Substitutions in a minibinder against a GNAT family acetyltransferase from Lactobacillaceae

Target sequence: MPEKPTFRLFDPRDAENVAAIVAKTMRTSNAVDYSSDYIEADLARLTAAYFLEKAQATHFYVMELADQIIGTGAIGPYWDVAGEASLFSIFILPEYQHQGFGLLLIDTLEQDDYFKQAHRIEIPASITGRPFYEAMGYQIKGNQSEPDAEQLYRLEKFHTPET

Starting binder sequence: RRFTEEEKERIRRRLRLASPSEIVDLIENGAYAEKFAGIRDEAREIFEALAGDPAAARAELLQLVEDALNQ

This is the structural model for those sequences.
């Protein structure tokens, strides 16, 4: 029986490790669609300090396997728009991708109170990540046919609020 | 006054972490989209014109928002 990951909220002591995981994942997975120069420019913003602040503004989860953080995912308000939420910072280390762990991560985020109280949940998705979110029931927002200038699609899911 | 001091502080805090795409998204689709209507086209133009230079795009978009907050 394969070992299953567990989930907990981000702790400030995780910030350096999370930043390293995100950097490794972007340099490996996003290199398919983005130049090295672009990735490094974006990573200059995605520091330990960034994740400390992000975790204060969201419910930021870490995914652990064998006492190691192997992934992240966050959910929080969509720009203070009533009844709307957004997913953020969804990363899984490359060696743990394509093993069903992404499904577990999304399920965890969708059990969060931010998701339950929202009627619309949005995710900015990389070109690489789009098919995964579509499989989870997220669909292109509006009529976006091409990725934006940061090579992102915006996907959304509608939900009947539970409270 | 178009933005309260609390709204300005909240927007500035949200934008501290924001990429160019996220700044444009706040302008176009956020809780304050009507108040930002006057800068929407310029924001989109900046974002698209500076697609290869995210640091420059971010700096120009942040200035555009700040100017709008102080009107």

Every structure and every change in binding described here was computed, and none was measured.

1. Predicted binding strength for the L26F and A51L variant seemed level with the parent, the best design so far, which here was the starting sequence. In binder helix 2, Phe26 lay against target Trp79 as leucine had, and in a loop Leu51 kept alanine's contact with target Ala149. Elsewhere, binder Ser21 exchanged its hydrogen bonds to target Asp148 and Arg154 for one to Glu150. The larger hydrophobic side chains reached no new partners, and the pair was dropped.

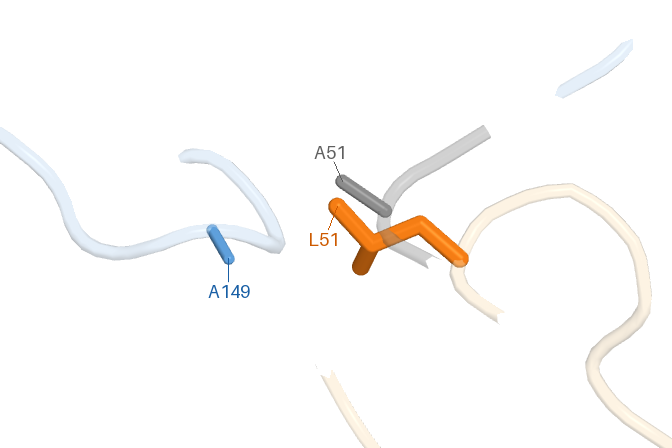
A51L beside target Ala149, with the old side chain in gray, the new one in orange and target residues in blue. Only one of the repeated predictions is pictured each time, with dashes for its possible hydrogen bonds; the description keeps to bonds found in a majority of the models.

2. With N29V in place, the target was predicted to be engaged far worse than by the parent. Asn29, in binder helix 2, had rested against target Tyr78, but the variant could not be placed on the target with any confidence. Valine is nonpolar and branches close to the backbone, which may have suited this helical site poorly, though there were no reliable contacts to check this against. Asn29 stayed.

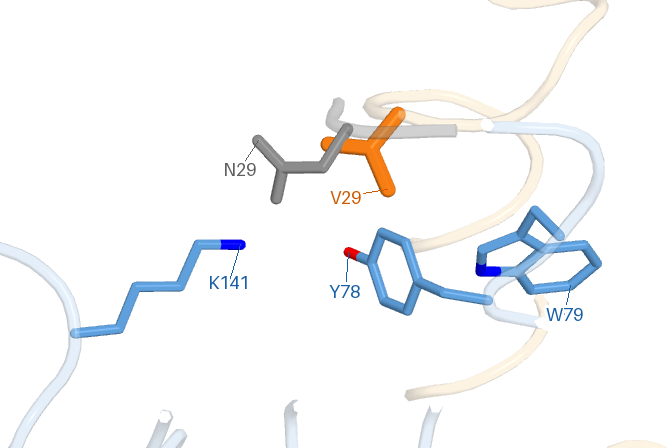
N29V with target Tyr78, Trp79 and Lys141.

3. Once E66D was in the sequence, computed affinity was essentially unchanged. Neither glutamate nor aspartate at this position in binder helix 4 made lasting contact with the target. Shortening a side chain away from the interface while keeping its charge presumably mattered little, and the parent was retained.

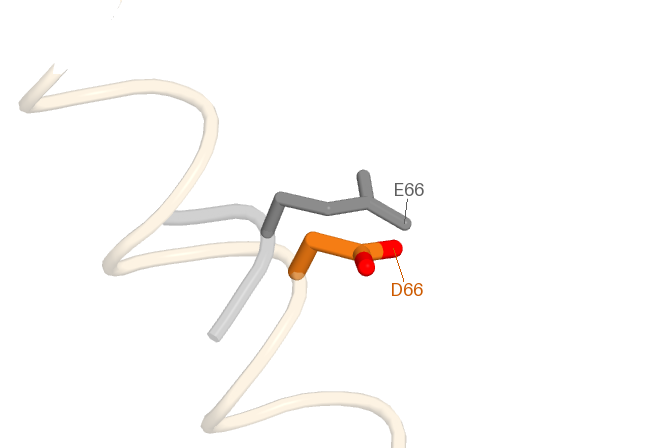
E66D, with no target residue close enough to be drawn.

4. The model said F47M weakened the interface with the target. Phe47, in binder helix 3, had covered the target loop residues Asp148, Ala149 and Glu150, whereas methionine reached only Glu150. Binder Ser21 again traded its hydrogen bonds to target Asp148 and Arg154 for one to Glu150. That trade had carried no net cost in variant 1, so the contact changes alone did not establish the cause. The substitution was rejected.

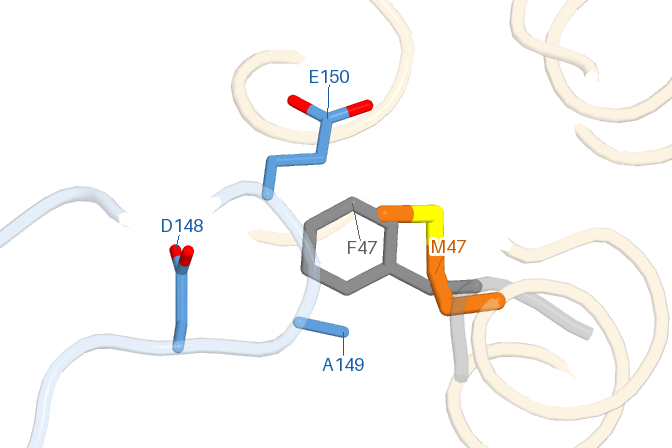
F47M with target Asp148, Ala149 and Glu150.

5. S21N together with R58W appeared inconsequential for predicted binding. In binder helix 2, Asn21 preserved serine's hydrogen bonds to target Asp148 and Arg154 and the backbone bond to Glu150, and also touched Leu152. In helix 4, Trp58 settled against target Arg45, which arginine had only grazed. An amide could apparently do the work of the hydroxyl, but the added contacts brought no net gain and neither substitution was kept.

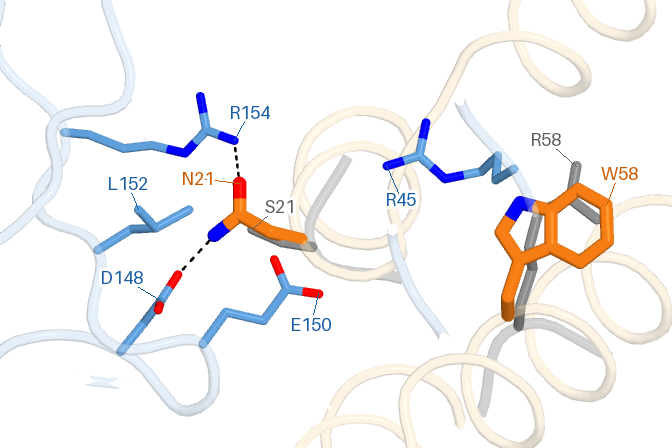
S21N and R58W with target Arg45, Asp148, Glu150, Leu152 and Arg154.

6. Predicted binding strength for the R14G and A31K variant seemed higher than for the parent. Arg14, in binder helix 1, had leaned on target Trp79 and formed a salt bridge with Asp80, while glycine only brushed Trp79. In a binder loop, Ala31 had touched target Asp80 and Val81, and Lys31 touched only Asp80. The shrinking contacts did not explain the gain. Lysine may have supplied a favorable charge near Asp80, although it formed no salt bridge, and the effects of the two substitutions could not be separated. This variant became the parent.

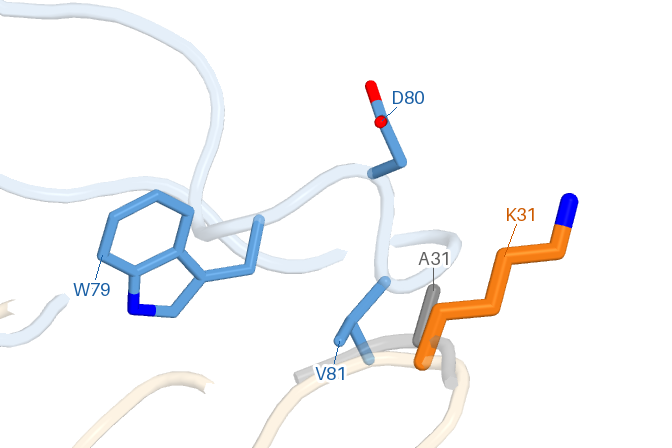
A31K with target Trp79, Asp80 and Val81.

7. With P20R in place, the modelled binder engaged the target far worse than the parent did. Pro20, at the start of binder helix 2, had sat against target Glu150. Arginine added salt bridges to target Asp42 and Glu150 and a hydrogen bond to Tyr38. However, binder Arg16, Ser21 and Glu22 lost interactions with target Glu53, Asp148 and Trp79, respectively. Proline often stabilizes the first turn of a helix, and replacing it with a long side chain may have unsettled the fit more than the new bonds could repay. Pro20 was retained.

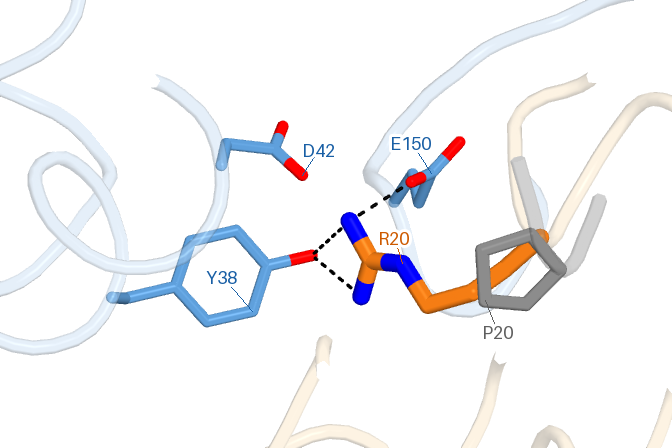
P20R with target Tyr38, Asp42 and Glu150.

8. Once L26M was in the sequence, computed affinity was higher. Met26 lay against target Trp79, like leucine before it. Around it, binder Leu15 gained contact with Trp79 and binder Lys31 formed a backbone-to-backbone hydrogen bond with the same residue, while binder Pro20 slipped away from target Glu150. The flexible, unbranched methionine may have let the binder close around the indole ring more snugly than the bulkier shapes of leucine or phenylalanine allowed. L26M was carried forward.

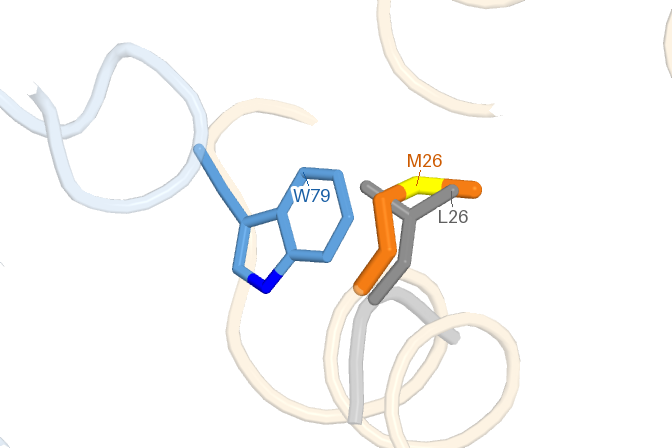
L26M with target Trp79.

9. The model said G14Q strengthened the interface with the target. Where glycine had hardly reached target Trp79, glutamine rested against it and hydrogen-bonded to Asp80. Position 14 thus regained both partners of the original arginine with a neutral side chain, and glutamine probably also supported helix 1 better than glycine. The gain came even though binder Arg58 moved near the like-charged target Arg45. The new parent carried Gln14, Met26 and Lys31.

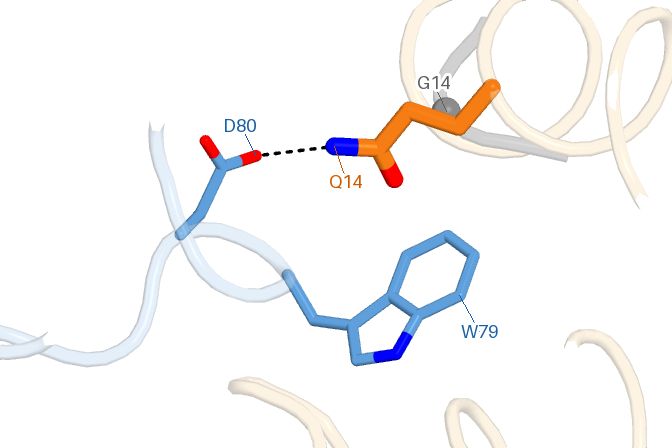
G14Q with target Trp79 and Asp80.

10. L17M combined with A18L appeared detrimental to predicted binding. In binder helix 1, Met17 kept leucine's contacts with target Tyr50, Glu53 and Lys54 and its backbone hydrogen bond to Arg45. In the following loop, Ala18 had only skimmed target Arg45 and Trp79, while Leu18 pressed against Trp79. The contacts gave no clear reason for the decline. Either a poorer fit of methionine or crowding by the new leucine could have been responsible, and both were discarded.

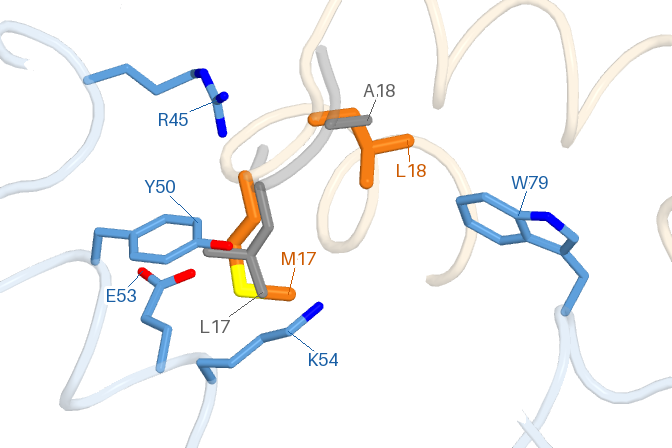
L17M and A18L with target Arg45, Tyr50, Glu53, Lys54 and Trp79.

11. Predicted binding strength for the N29R variant seemed lower than for the parent. Arg29 kept the contact with target Tyr78 and extended to Lys141, which brought its positive charge close to both Lys141 and Arg120 of the target. Repulsion plausibly outweighed a new salt bridge between binder Asp25 and target Lys141. Binder Pro54 also lost contact with target Tyr38. Taken with N29V, this suggested a preference for a compact, neutral, polar residue, and Asn29 stayed.

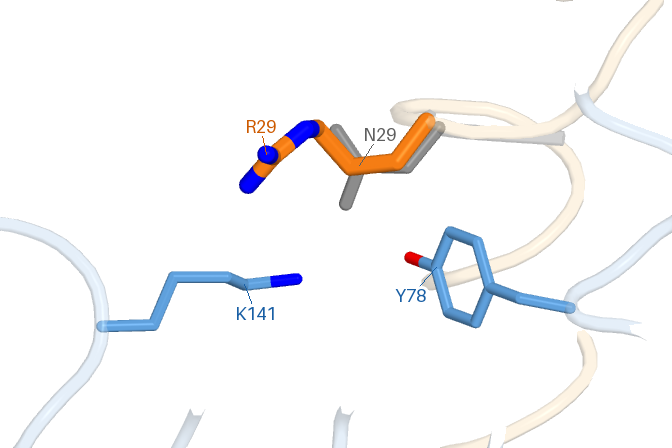
N29R with target Tyr78 and Lys141.

12. With D25P and K31E in place, the target was predicted to be engaged far worse than by the parent. No trustworthy arrangement of the complex emerged. In the parent, Asp25 of binder helix 2 had hydrogen-bonded to target Tyr78 and Trp79 and formed a salt bridge with Arg154, despite the nearby acidic Glu122. Proline could not supply those side-chain bonds and would tend to distort the helix. Glu31, meanwhile, would put a negative charge where lysine had touched target Asp80. Either substitution might have been enough, and neither was kept.

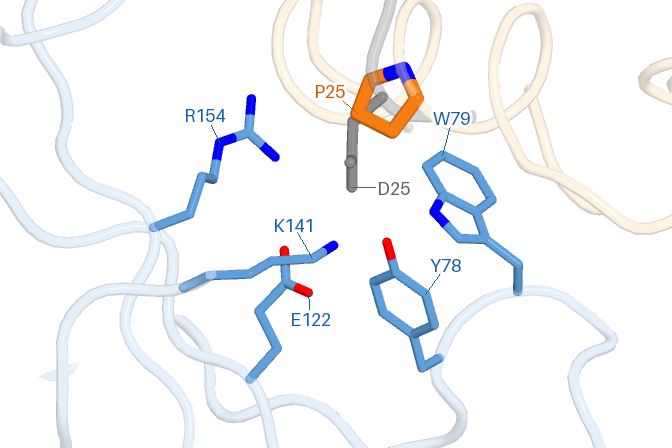
D25P with target Tyr78, Trp79, Glu122, Lys141 and Arg154.

13. Once K31R was in the sequence, computed affinity stayed about the same. Binder Arg31 reproduced both the backbone hydrogen bond to target Trp79 and the contact with Asp80. The backbone bond required no particular side chain, and either long, basic residue apparently suited the neighboring aspartate. The parent kept Lys31.

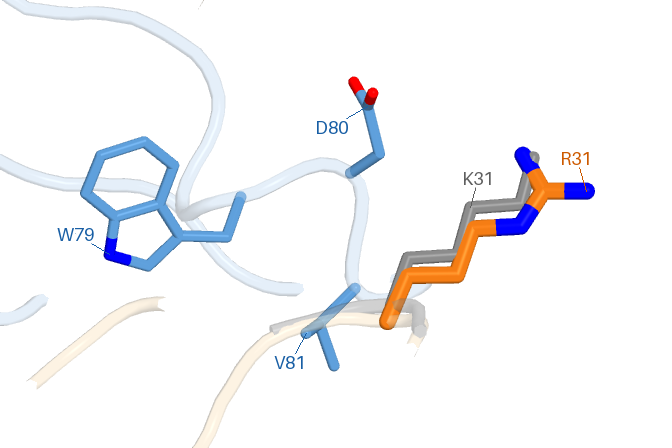
K31R with target Trp79, Asp80 and Val81.

14. The model said F47W left the strength of the interface about as it was. Trp47 covered target Asp148, Ala149 and Glu150 as phenylalanine had, and added a hydrogen bond to Glu150. Binder Ser19 lost its own bond to that glutamate, and binder Ser21 switched to it from target Asp148 and Arg154. The larger ring seemed to reshuffle the polar network without improving it, so Phe47 remained.

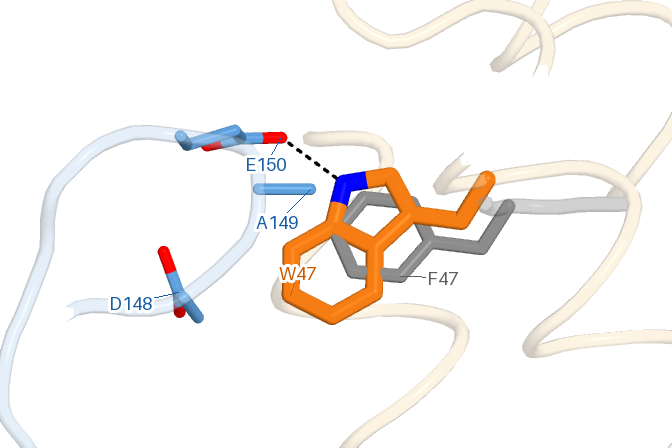
F47W with target Asp148, Ala149 and Glu150.

15. E22S appeared inconsequential for predicted binding. Ser22, in binder helix 2, still touched target Trp79, suggesting that the contact did not require glutamate's length or charge. Elsewhere, binder Ser21 gained a backbone hydrogen bond to target Arg154 and binder Asp25 a salt bridge to target Lys141, while binder Pro54 left target Tyr38. These shifts yielded no net advantage, and the parent was unchanged.

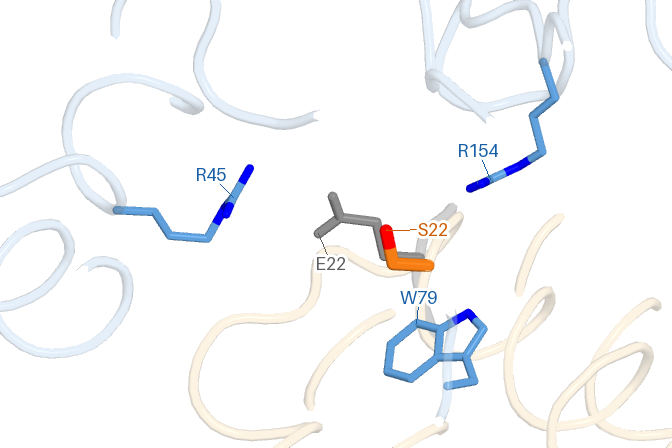
E22S with target Arg45, Trp79 and Arg154.

16. Predicted binding strength for the L17P variant seemed lower than for the parent. Pro17 kept the backbone hydrogen bond to target Arg45 and the contact with Tyr50, but no longer reached Glu53 or Lys54. Leucine's longer hydrophobic side chain had probably filled this patch on the target helix better, and proline may also have strained the end of binder helix 1. Leu17 was retained.

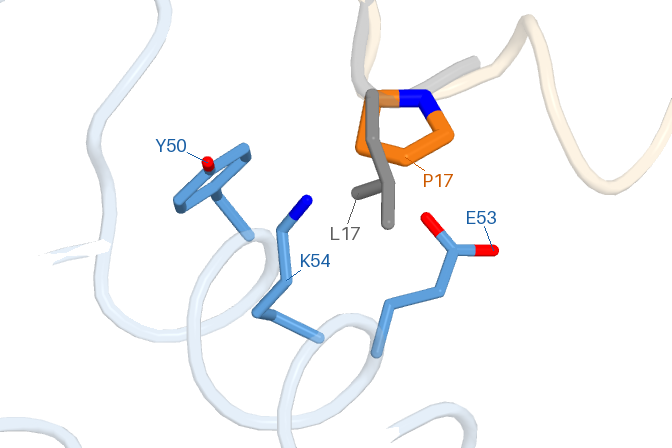
L17P with target Tyr50, Glu53 and Lys54.

17. With F47N in place, the target was predicted to be engaged about as well as by the parent. Asn47 made only glancing contact with target Ala149, giving up phenylalanine's coverage of that loop, and binder Ser21 lost its hydrogen bonds to target Asp148 and Arg154. An aromatic ring was therefore apparently dispensable here. The contacts did not explain why asparagine was tolerated when methionine, tested on an earlier parent, was not. Phe47 stayed.

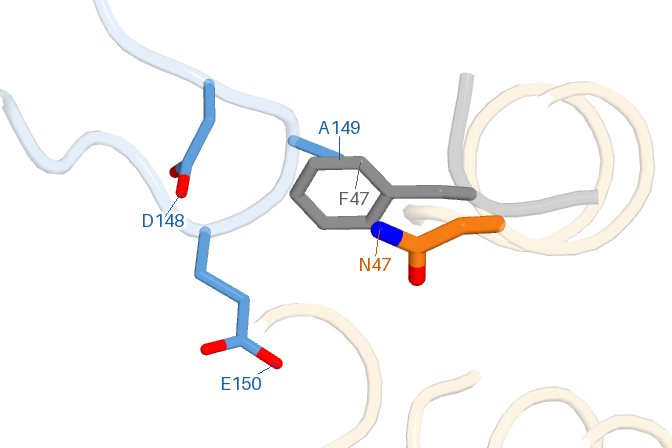
F47N with target Asp148, Ala149 and Glu150.

18. Once R10V was in the sequence, computed affinity was much the same. Arg10, in binder helix 1, had formed a salt bridge with target Asp80, which valine scarcely reached. The bridge seemed to contribute little, perhaps because binder Gln14 and Lys31 also met that aspartate. The substitution was not adopted.

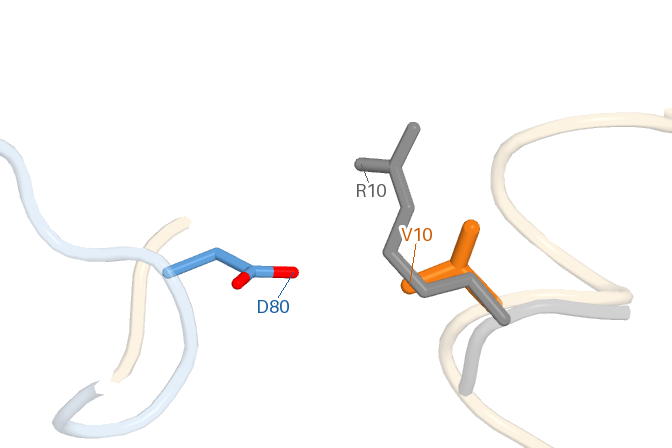
R10V with target Asp80.

19. The model said E22A left the interface about as strong as the parent's. Ala22 kept the contact with target Trp79, and binder Ser21 gained a backbone hydrogen bond to target Arg154, as it had with E22S. Both small replacements suggested that the carboxylate at position 22 was unnecessary. With no gain, the parent was retained.

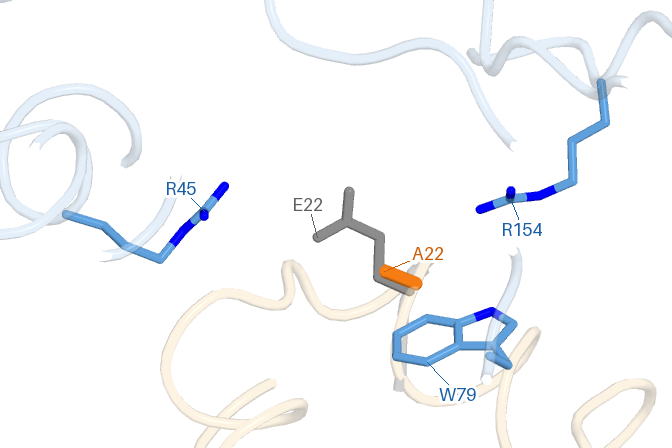
E22A with target Arg45, Trp79 and Arg154.

The best design overall was variant 9, which differed from the start by R14Q, L26M and A31K. It was predicted to bind far better than the starting design, and its interface was modelled with confidence.

Final binder sequence: RRFTEEEKERIRRQLRLASPSEIVDMIENGKYAEKFAGIRDEAREIFEALAGDPAAARAELLQLVEDALNQ

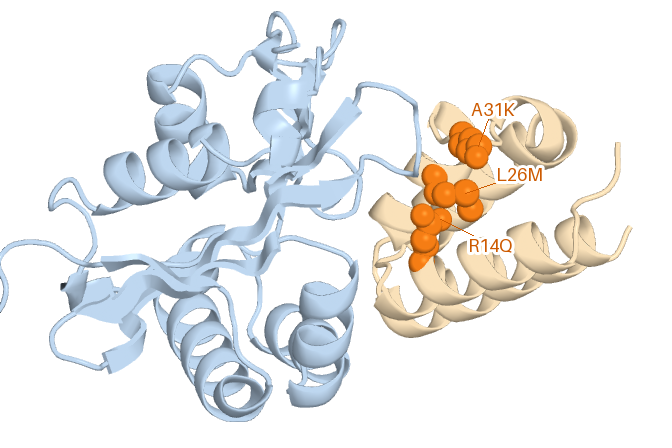
The whole final complex, with the target in pale blue, the binder in pale orange and the side chains that differ from the start as orange spheres.

The predictions favored a binder fitted closely around the target loop from Tyr78 to Asp80, where all the retained substitutions lay. The preferred residues were a flexible methionine at binder position 26 against Trp79, and a glutamine at 14 that touched Trp79 and bonded to Asp80. Lysine or arginine served at 31 beside Asp80, and a compact, neutral asparagine at 29 against Tyr78. Binder Asp25 linked this loop to target Arg154 and looked worth preserving, although it was never changed alone.

Beyond that loop, the predictions favored leucine at binder position 17 against target Tyr50, Glu53 and Lys54, proline at 20, and a small hydrogen-bonding residue at 21 near target Asp148, Glu150 and Arg154. Binder positions 10, 22 and 66 tolerated the replacements tried, and 47 accepted tryptophan or asparagine but not methionine. The predictions argued against valine at 29, positive charge there near target Arg120 and Lys141, arginine at 20 and proline at 17, as well as the pairs D25P with K31E and L17M with A18L. Extra contacts or salt bridges were not in themselves enough to improve predicted binding.